# Mutating a minibinder against a Colwellia solute-binding protein

The target is a solute-binding protein family 3/N-terminal domain-containing protein from Colwellia.

Target sequence: MSYKYLLLIVFSWSLQVGANDTINIASDEWCPYICNEDNKPGILIEIINEIAEAQGYDVNFTLMPLDRSLRLLQQSKLDMVLALTKEHIEAFDLRQSQEVYGGLYNDFYVSNETQWKFSTVENLKNFIEQGNILGLINGYEYGSAVSRLKETSGEFIFLASGDKPLSSALKMLSKQRITVLLDSRFNVEYEIQDKKITNLQYAGTQGIFVPLYIGFAPDTTLNYISTFDKGLIKLRTKGQLSKILQRYGISDWHSKK

Starting binder sequence: SGIYFENEEYQEKFLDMIDEFKGLSIEEGRRIIKELKEKYKDDPIMQQILRPVAKVFKRKKAQ

Predicted starting complex, target first:
Amino acid sequence: MSYKYLLLIVFSWSLQVGANDTINIASDEWCPYICNEDNKPGILIEIINEIAEAQGYDVNFTLMPLDRSLRLLQQSKLDMVLALTKEHIEAFDLRQSQEVYGGLYNDFYVSNETQWKFSTVENLKNFIEQGNILGLINGYEYGSAVSRLKETSGEFIFLASGDKPLSSALKMLSKQRITVLLDSRFNVEYEIQDKKITNLQYAGTQGIFVPLYIGFAPDTTLNYISTFDKGLIKLRTKGQLSKILQRYGISDWHSKK
Amino acid sequence: SGIYFENEEYQEKFLDMIDEFKGLSIEEGRRIIKELKEKYKDDPIMQQILRPVAKVFKRKKAQ
């Protein structure tokens, strides 16, 4: 037998090294949940990476606007979109995690130059109709009262967009290009500290805890979803979730009262 | 349904106009808005930018 056949056998054997299945995930930047940084990718990405590694999956994360990621997920061109509300899940006919993966309170922020505090949606409506611009993120959910406000007073509501919409909105607010911002307390406070923004202040809250979920493509099996839910429970029980959260200065949403 | 610009350049034009109009008197702002609306009457992108600028400026100055 010639050495040519032996070399072909060895070469053929080397080419049979397997590859892991890949999870395709997309979301916009929304630190500390989704940071898109090599050393500090964000809480939700770290959770998925831990579960995926234990299951032998590779993770492919793409930064993109939320509205686009939801459309691609609905078409089964992605496997997951992170940090979704029940309203997103219902609107796009998606499957969802049973476990909660994060949460938020939507708070109002103004510059230090602005003398205003939120009390009711009517108070907000009156404020913006005086020519004050409310900043929101395009494709985010803020409850039905704000959705109706977008219909009646939309010319005073700016919808930030892109890959890094919260960072953009906070820069606009700090430069007084918008007057008031409504977004998650945890994400806004994290960005204010991280970017060393000094001229913004809290101006009230919607006062409602909003749980967040993983959205899955419509054709995702229940067993696939259950893998991640069981993985989160295991991370929590073994103390690894607390270690992840501590790196970002965030408390576990599971114990919120 | 809110002020939305998919194109970042158009978003920046809107924000730049908001900044510029902050320093204008009522008379100056109304005149310039009228001139820009006529100048760009056949430009739907510029009309999309000018409409919210005009509303914001007019409401602030009325207070």

All structures and binding outcomes here are computed predictions, not measurements.

## Leu15→Asp

The first candidate carries Leu15→Asp in the binder's first helix, where leucine rests against the target's Met172 and Arg177. The predicted effect is strongly negative, so the starting design stays. No reliable pose emerges. Aspartate could pair with arginine, but probably cannot replace leucine's nonpolar packing.

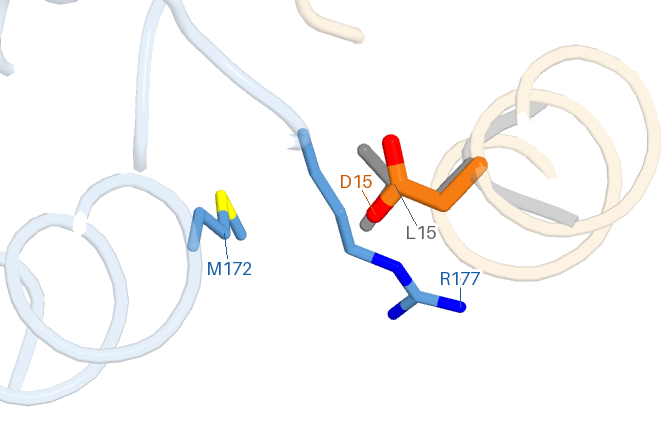
Leu15→Asp overlaid on the earlier pose, with the old side chain gray, the new one orange, and target Met172 and Arg177 blue. Only one of the repeated predictions is pictured each time, with dashes for its possible hydrogen bonds; only those that persist from model to model count as bonds in the text.

## Phe14→Met

Phe14→Met replaces a first-helix ring that lies against target Phe158. This has a large negative predicted effect and is dropped. The binder cannot be placed confidently, perhaps because methionine gives up aromatic packing without supplying another interaction.

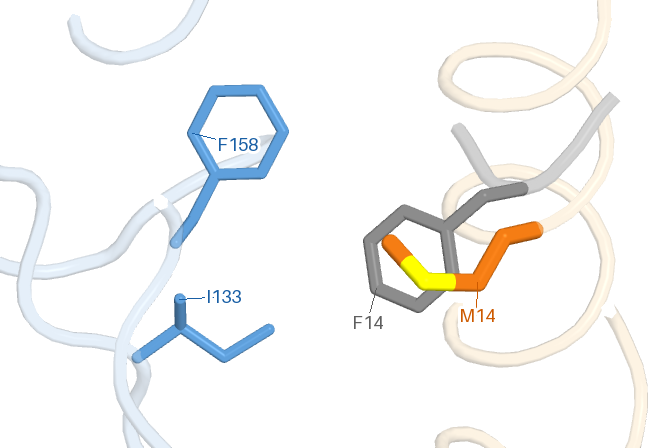
Phe14→Met beside target Ile133 and Phe158.

## Leu36→Asn

In the second helix, Leu36→Asn changes a residue with no stable target contact. The predicted effect is strongly positive, making this the best design so far. Asparagine makes no lasting contact either, so the contacts do not explain the gain.

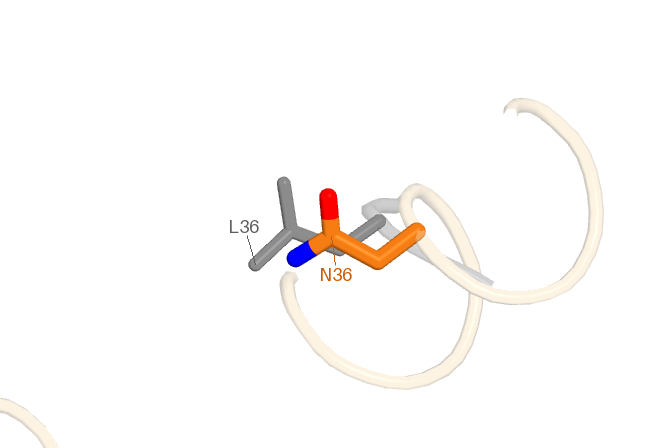
Leu36→Asn, with no target residue near enough to show.

## Glu12→Trp and Lys60→Tyr

Glu12→Trp replaces a first-helix residue salt-bridged to target Arg177. Lys60→Tyr, in the third helix, replaces one that touches target Gly131 and hydrogen-bonds to Asn132. Together they have a strongly negative predicted effect, and neither is kept.

Trp12 lies against the target's Lys171, Met172, Lys175 and Arg177, and Tyr60 against its Gln130 and Gly131. Elsewhere, hydrogen bonds form to target Ser161, while binder Ile3 and Ile18 lose packing. The added contacts may not repay the lost polar ones.

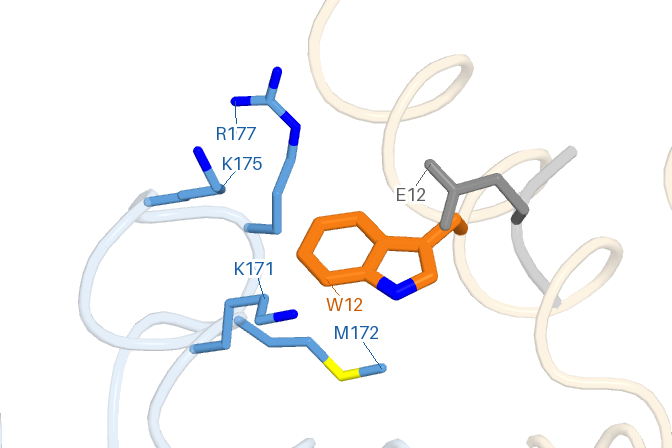
Glu12→Trp with target Lys171, Met172, Lys175 and Arg177.

## Gly2→Leu, Ile3→Tyr, Ile18→Gln and Lys22→Tyr

Gly2→Leu and Ile3→Tyr alter the binder's opening loop, where Gly2 grazes the target and Ile3 pairs backbones with target Ile157 and Leu159. Ile18→Gln changes a first-helix contact with target Ile133, and Lys22→Tyr a loop residue hydrogen-bonded to the backbone of target Gln176.

The predicted effect is sharply negative, and the set is discarded. Without a dependable pose, no single mutation can be blamed.

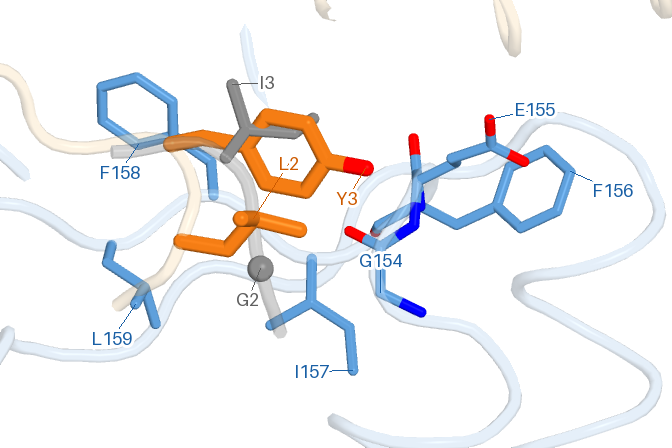
Ile3→Tyr and Gly2→Leu overlaid on the earlier pose, along target Gly154 to Leu159.

## Ile3→Ala, Leu15→Phe, Asp19→Ser and Arg51→Leu

Ile3→Ala trims a side chain touching target Glu155, Ile157 and Phe158, while Leu15→Phe enlarges the one against target Met172. Asp19→Ser removes a first-helix salt bridge to target Arg177, and Arg51→Leu removes a third-helix charge beside target Glu155.

None is retained, as the predicted effect is strongly negative. The binder's placement is uncertain, though lost packing and charge pairing could both contribute.

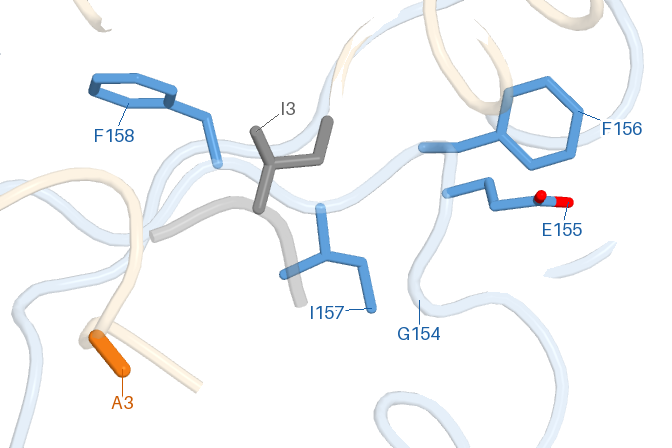
Ile3→Ala overlaid on the earlier pose, near target Gly154 to Phe158.

## Lys22→Asp

Lys22→Asp reverses the charge of the loop residue that bonds to the backbone of target Gln176. A large negative predicted effect follows, so lysine stays. Aspartate finds no stable partner, and binder Lys55 and Lys60 also lose contacts. The position likely needs a long hydrogen-bond donor to reach the backbone carbonyl.

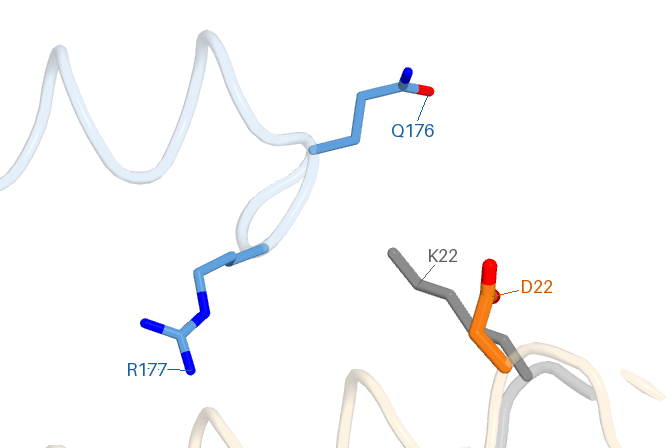
Lys22→Asp near target Gln176 and Arg177.

## Tyr4→Ser

Tyr4→Ser shrinks an opening-loop residue nestled against target Asn138, Leu159 and Ser161. Its predicted effect is strongly negative, and tyrosine remains. Serine reaches only Leu159, while binder Ile3, Asp19 and Val56 lose some packing, suggesting that the ring helps seat this design.

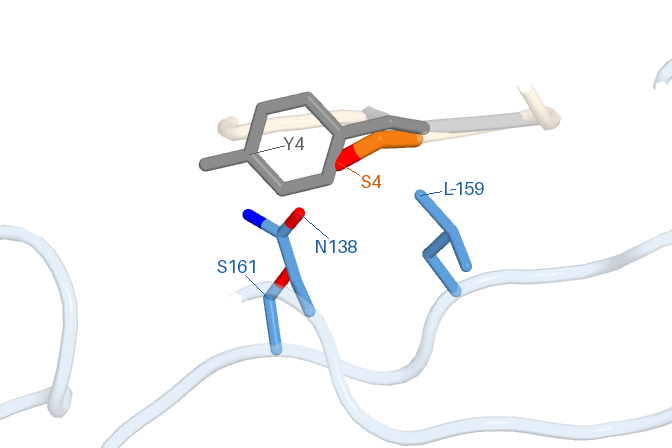
Tyr4→Ser with target Asn138, Leu159 and Ser161.

## Asp16→Trp, Ile18→Thr, Arg51→Ile and Gln63→Asn

In the first helix, Asp16→Trp removes a salt bridge to target Arg177, and Ile18→Thr alters a contact with target Ile133. Arg51→Ile and the terminal Gln63→Asn change residues touching target Glu155 and Gln130, respectively.

The predicted effect is heavily negative, and the candidate is set aside. It has no trustworthy pose; the lost charges are one possible cause.

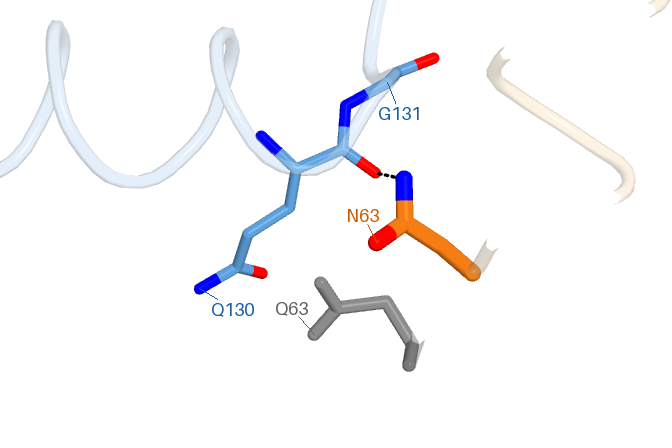
Gln63→Asn beside target Gln130 and Gly131.

## Arg59→Lys

Arg59→Lys changes a third-helix residue that lies against target Glu129, Gln130 and Phe156 and hydrogen-bonds to the Glu129 backbone. The predicted effect is about neutral, and arginine stays. Lysine keeps the packing without the hydrogen bond, which suggests that this bond matters little.

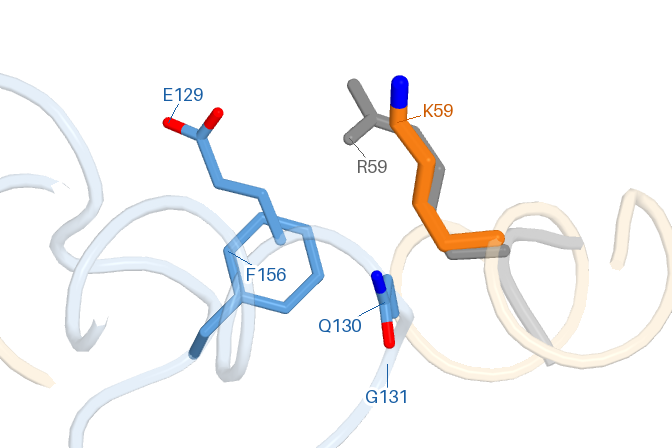
Arg59→Lys with target Glu129, Gln130, Gly131 and Phe156.

## Gln11→Glu, Leu15→Met, Asp19→Glu and Arg59→Ile

Gln11→Glu, Leu15→Met and Asp19→Glu alter the first-helix face that meets target Phe158, Met172 and Arg177. Arg59→Ile shortens the side chain spanning target Glu129, Gln130 and Phe156. In combination, their predicted effect is strongly negative, and all are dropped.

Glu11 and Met15 both touch target Phe158 and Met172, but Glu19 loses the salt bridge and Ile59 reaches only target Phe156. These losses plausibly outweigh the new packing.

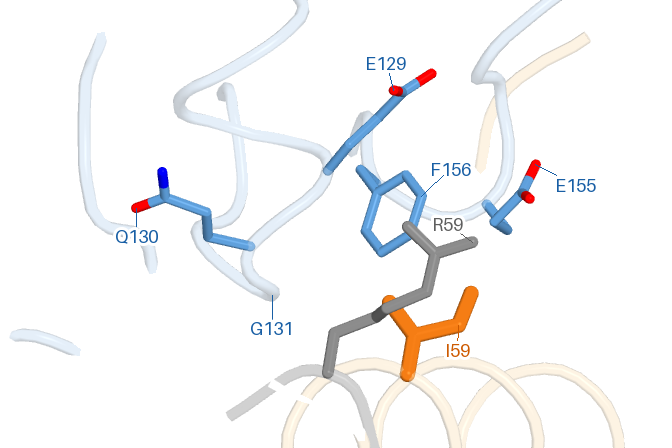
Arg59→Ile among target Glu129, Gln130, Gly131, Glu155 and Phe156.

## Lys55→His and Lys60→Arg

In the third helix, Lys55→His replaces a residue that salt-bridges to target Glu155 and touches Phe156. Lys60→Arg changes the one contacting target Gly131 and Asn132. The predicted effect is positive, and both join Asn36 in the best design so far.

His55 keeps the packing and hydrogen-bonds to target Glu155, while Arg60 bonds to the backbone of target Gly131. These donors may fit better, though neither mutation is tested alone.

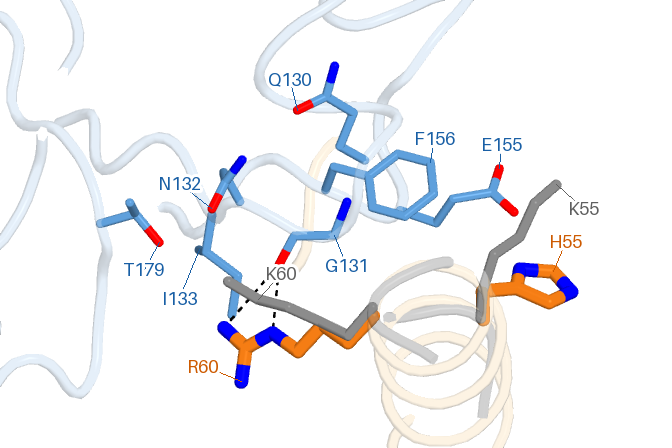
Lys60→Arg and Lys55→His with target residues including Gly131, Asn132, Glu155 and Phe156.

## Tyr4→Phe and Phe14→Met

Tyr4→Phe strips the hydroxyl from the ring beside target Asn138, Leu159 and Ser161, and Phe14→Met removes the ring against target Phe158. The pair has a large negative predicted effect and is not kept. No convincing pose is found. Met14 was unfavorable alone, so it may account for this without any help from Phe4.

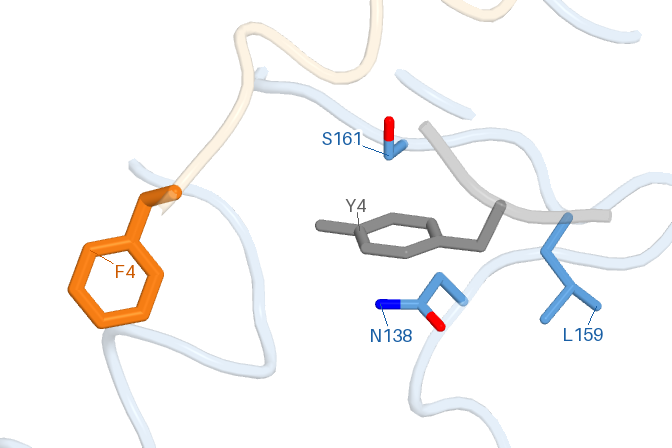
Tyr4→Phe overlaid on the earlier pose, with target Asn138, Leu159 and Ser161.

## Tyr4→His and Leu15→Tyr

Tyr4→His puts a smaller ring at that same loop contact. Leu15→Tyr enlarges a residue now touching target Phe158, Met172 and Arg177. The predicted effect is strongly negative, leaving the best design so far unchanged. Tyrosine might crowd leucine's site, but the pose is unreliable and the two effects cannot be separated.

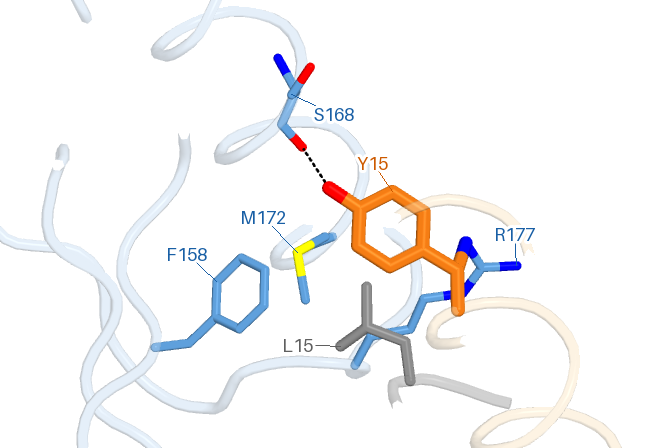
Leu15→Tyr near target Phe158, Ser168, Met172 and Arg177.

## Phe14→Lys, Lys22→Arg, Ile49→Val and Pro52→Ala

Phe14→Lys replaces the ring against target Phe158, and Lys22→Arg changes the donor to target Gln176. In the third helix, Ile49→Val alters a residue without stable target contact, and Pro52→Ala one that only brushes target Glu155. With a positive predicted effect, this candidate becomes the best design so far.

Lys14 hydrogen-bonds to the backbones of target Gly154, Glu155 and Ile157, something methionine's side chain cannot do. Arg22 keeps the bond to target Gln176, Ala52 settles against target Glu155, and Val49 still has no steady partner. The opening loop also rearranges its contacts: Ile3 releases target Glu155 and Ile157, while Ser1 and Phe5 engage target Lys150. The new hydrogen bonds may offset the lost ring, but credit belongs to the whole set.

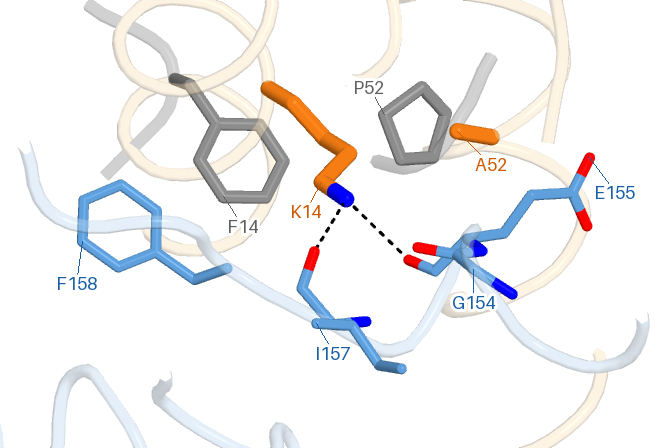
Phe14→Lys and Pro52→Ala with target Gly154, Glu155, Ile157 and Phe158.

## Glu6→Ala

Glu6→Ala shortens a loop residue whose backbone hydrogen-bonds to target Asn138. The predicted effect is essentially neutral, and glutamate is retained. Alanine makes the same bond, presumably because it needs no particular side chain.

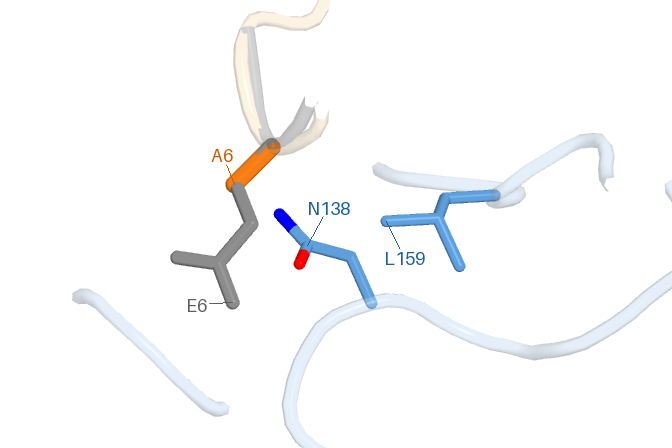
Glu6→Ala near target Asn138 and Leu159.

## The final design and what the target wants

The best design overall carries Phe14→Lys, Lys22→Arg, Leu36→Asn, Ile49→Val, Pro52→Ala, Lys55→His and Lys60→Arg. Relative to the start, the predicted effect is strongly positive, and the interface is modelled with confidence.

Final binder sequence: SGIYFENEEYQEKKLDMIDEFRGLSIEEGRRIIKENKEKYKDDPIMQQVLRAVAHVFKRRKAQ

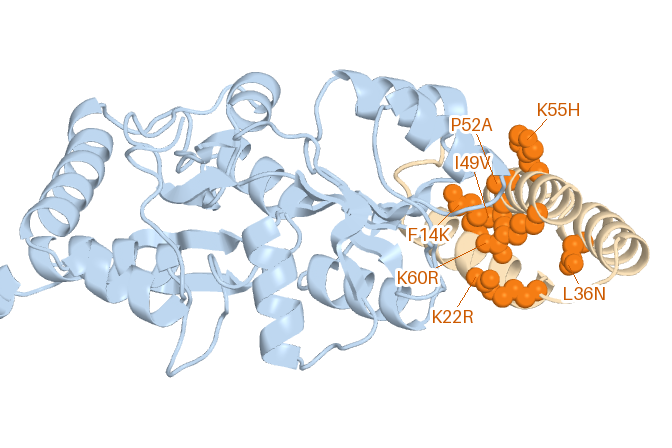
The final complex, with the target pale blue, the binder pale orange and the mutated side chains as orange spheres.

On the binder's first helix, the predictions favor leucine at 15 against target Phe158 and Met172, with aspartates at 16 and 19 pairing with target Arg177. They favor long, positively charged donors aimed at the target's backbone at 22, 60 and, alongside its companion mutations, 14.

On the third helix, the favored arrangement sets Ala52, His55 and Val56 against target Glu155 and Phe156, with either arginine or lysine at binder position 59. Asparagine is preferred at 36 despite making no steady contact.

The predictions argue against aspartate at binder position 15 or 22 and methionine at 14. They also disfavor serine at 4, although that test predates the loop's shift toward contacts through Phe5. Candidates that give up a salt bridge to target Arg177 fare poorly too, but always carry other mutations that may share the blame.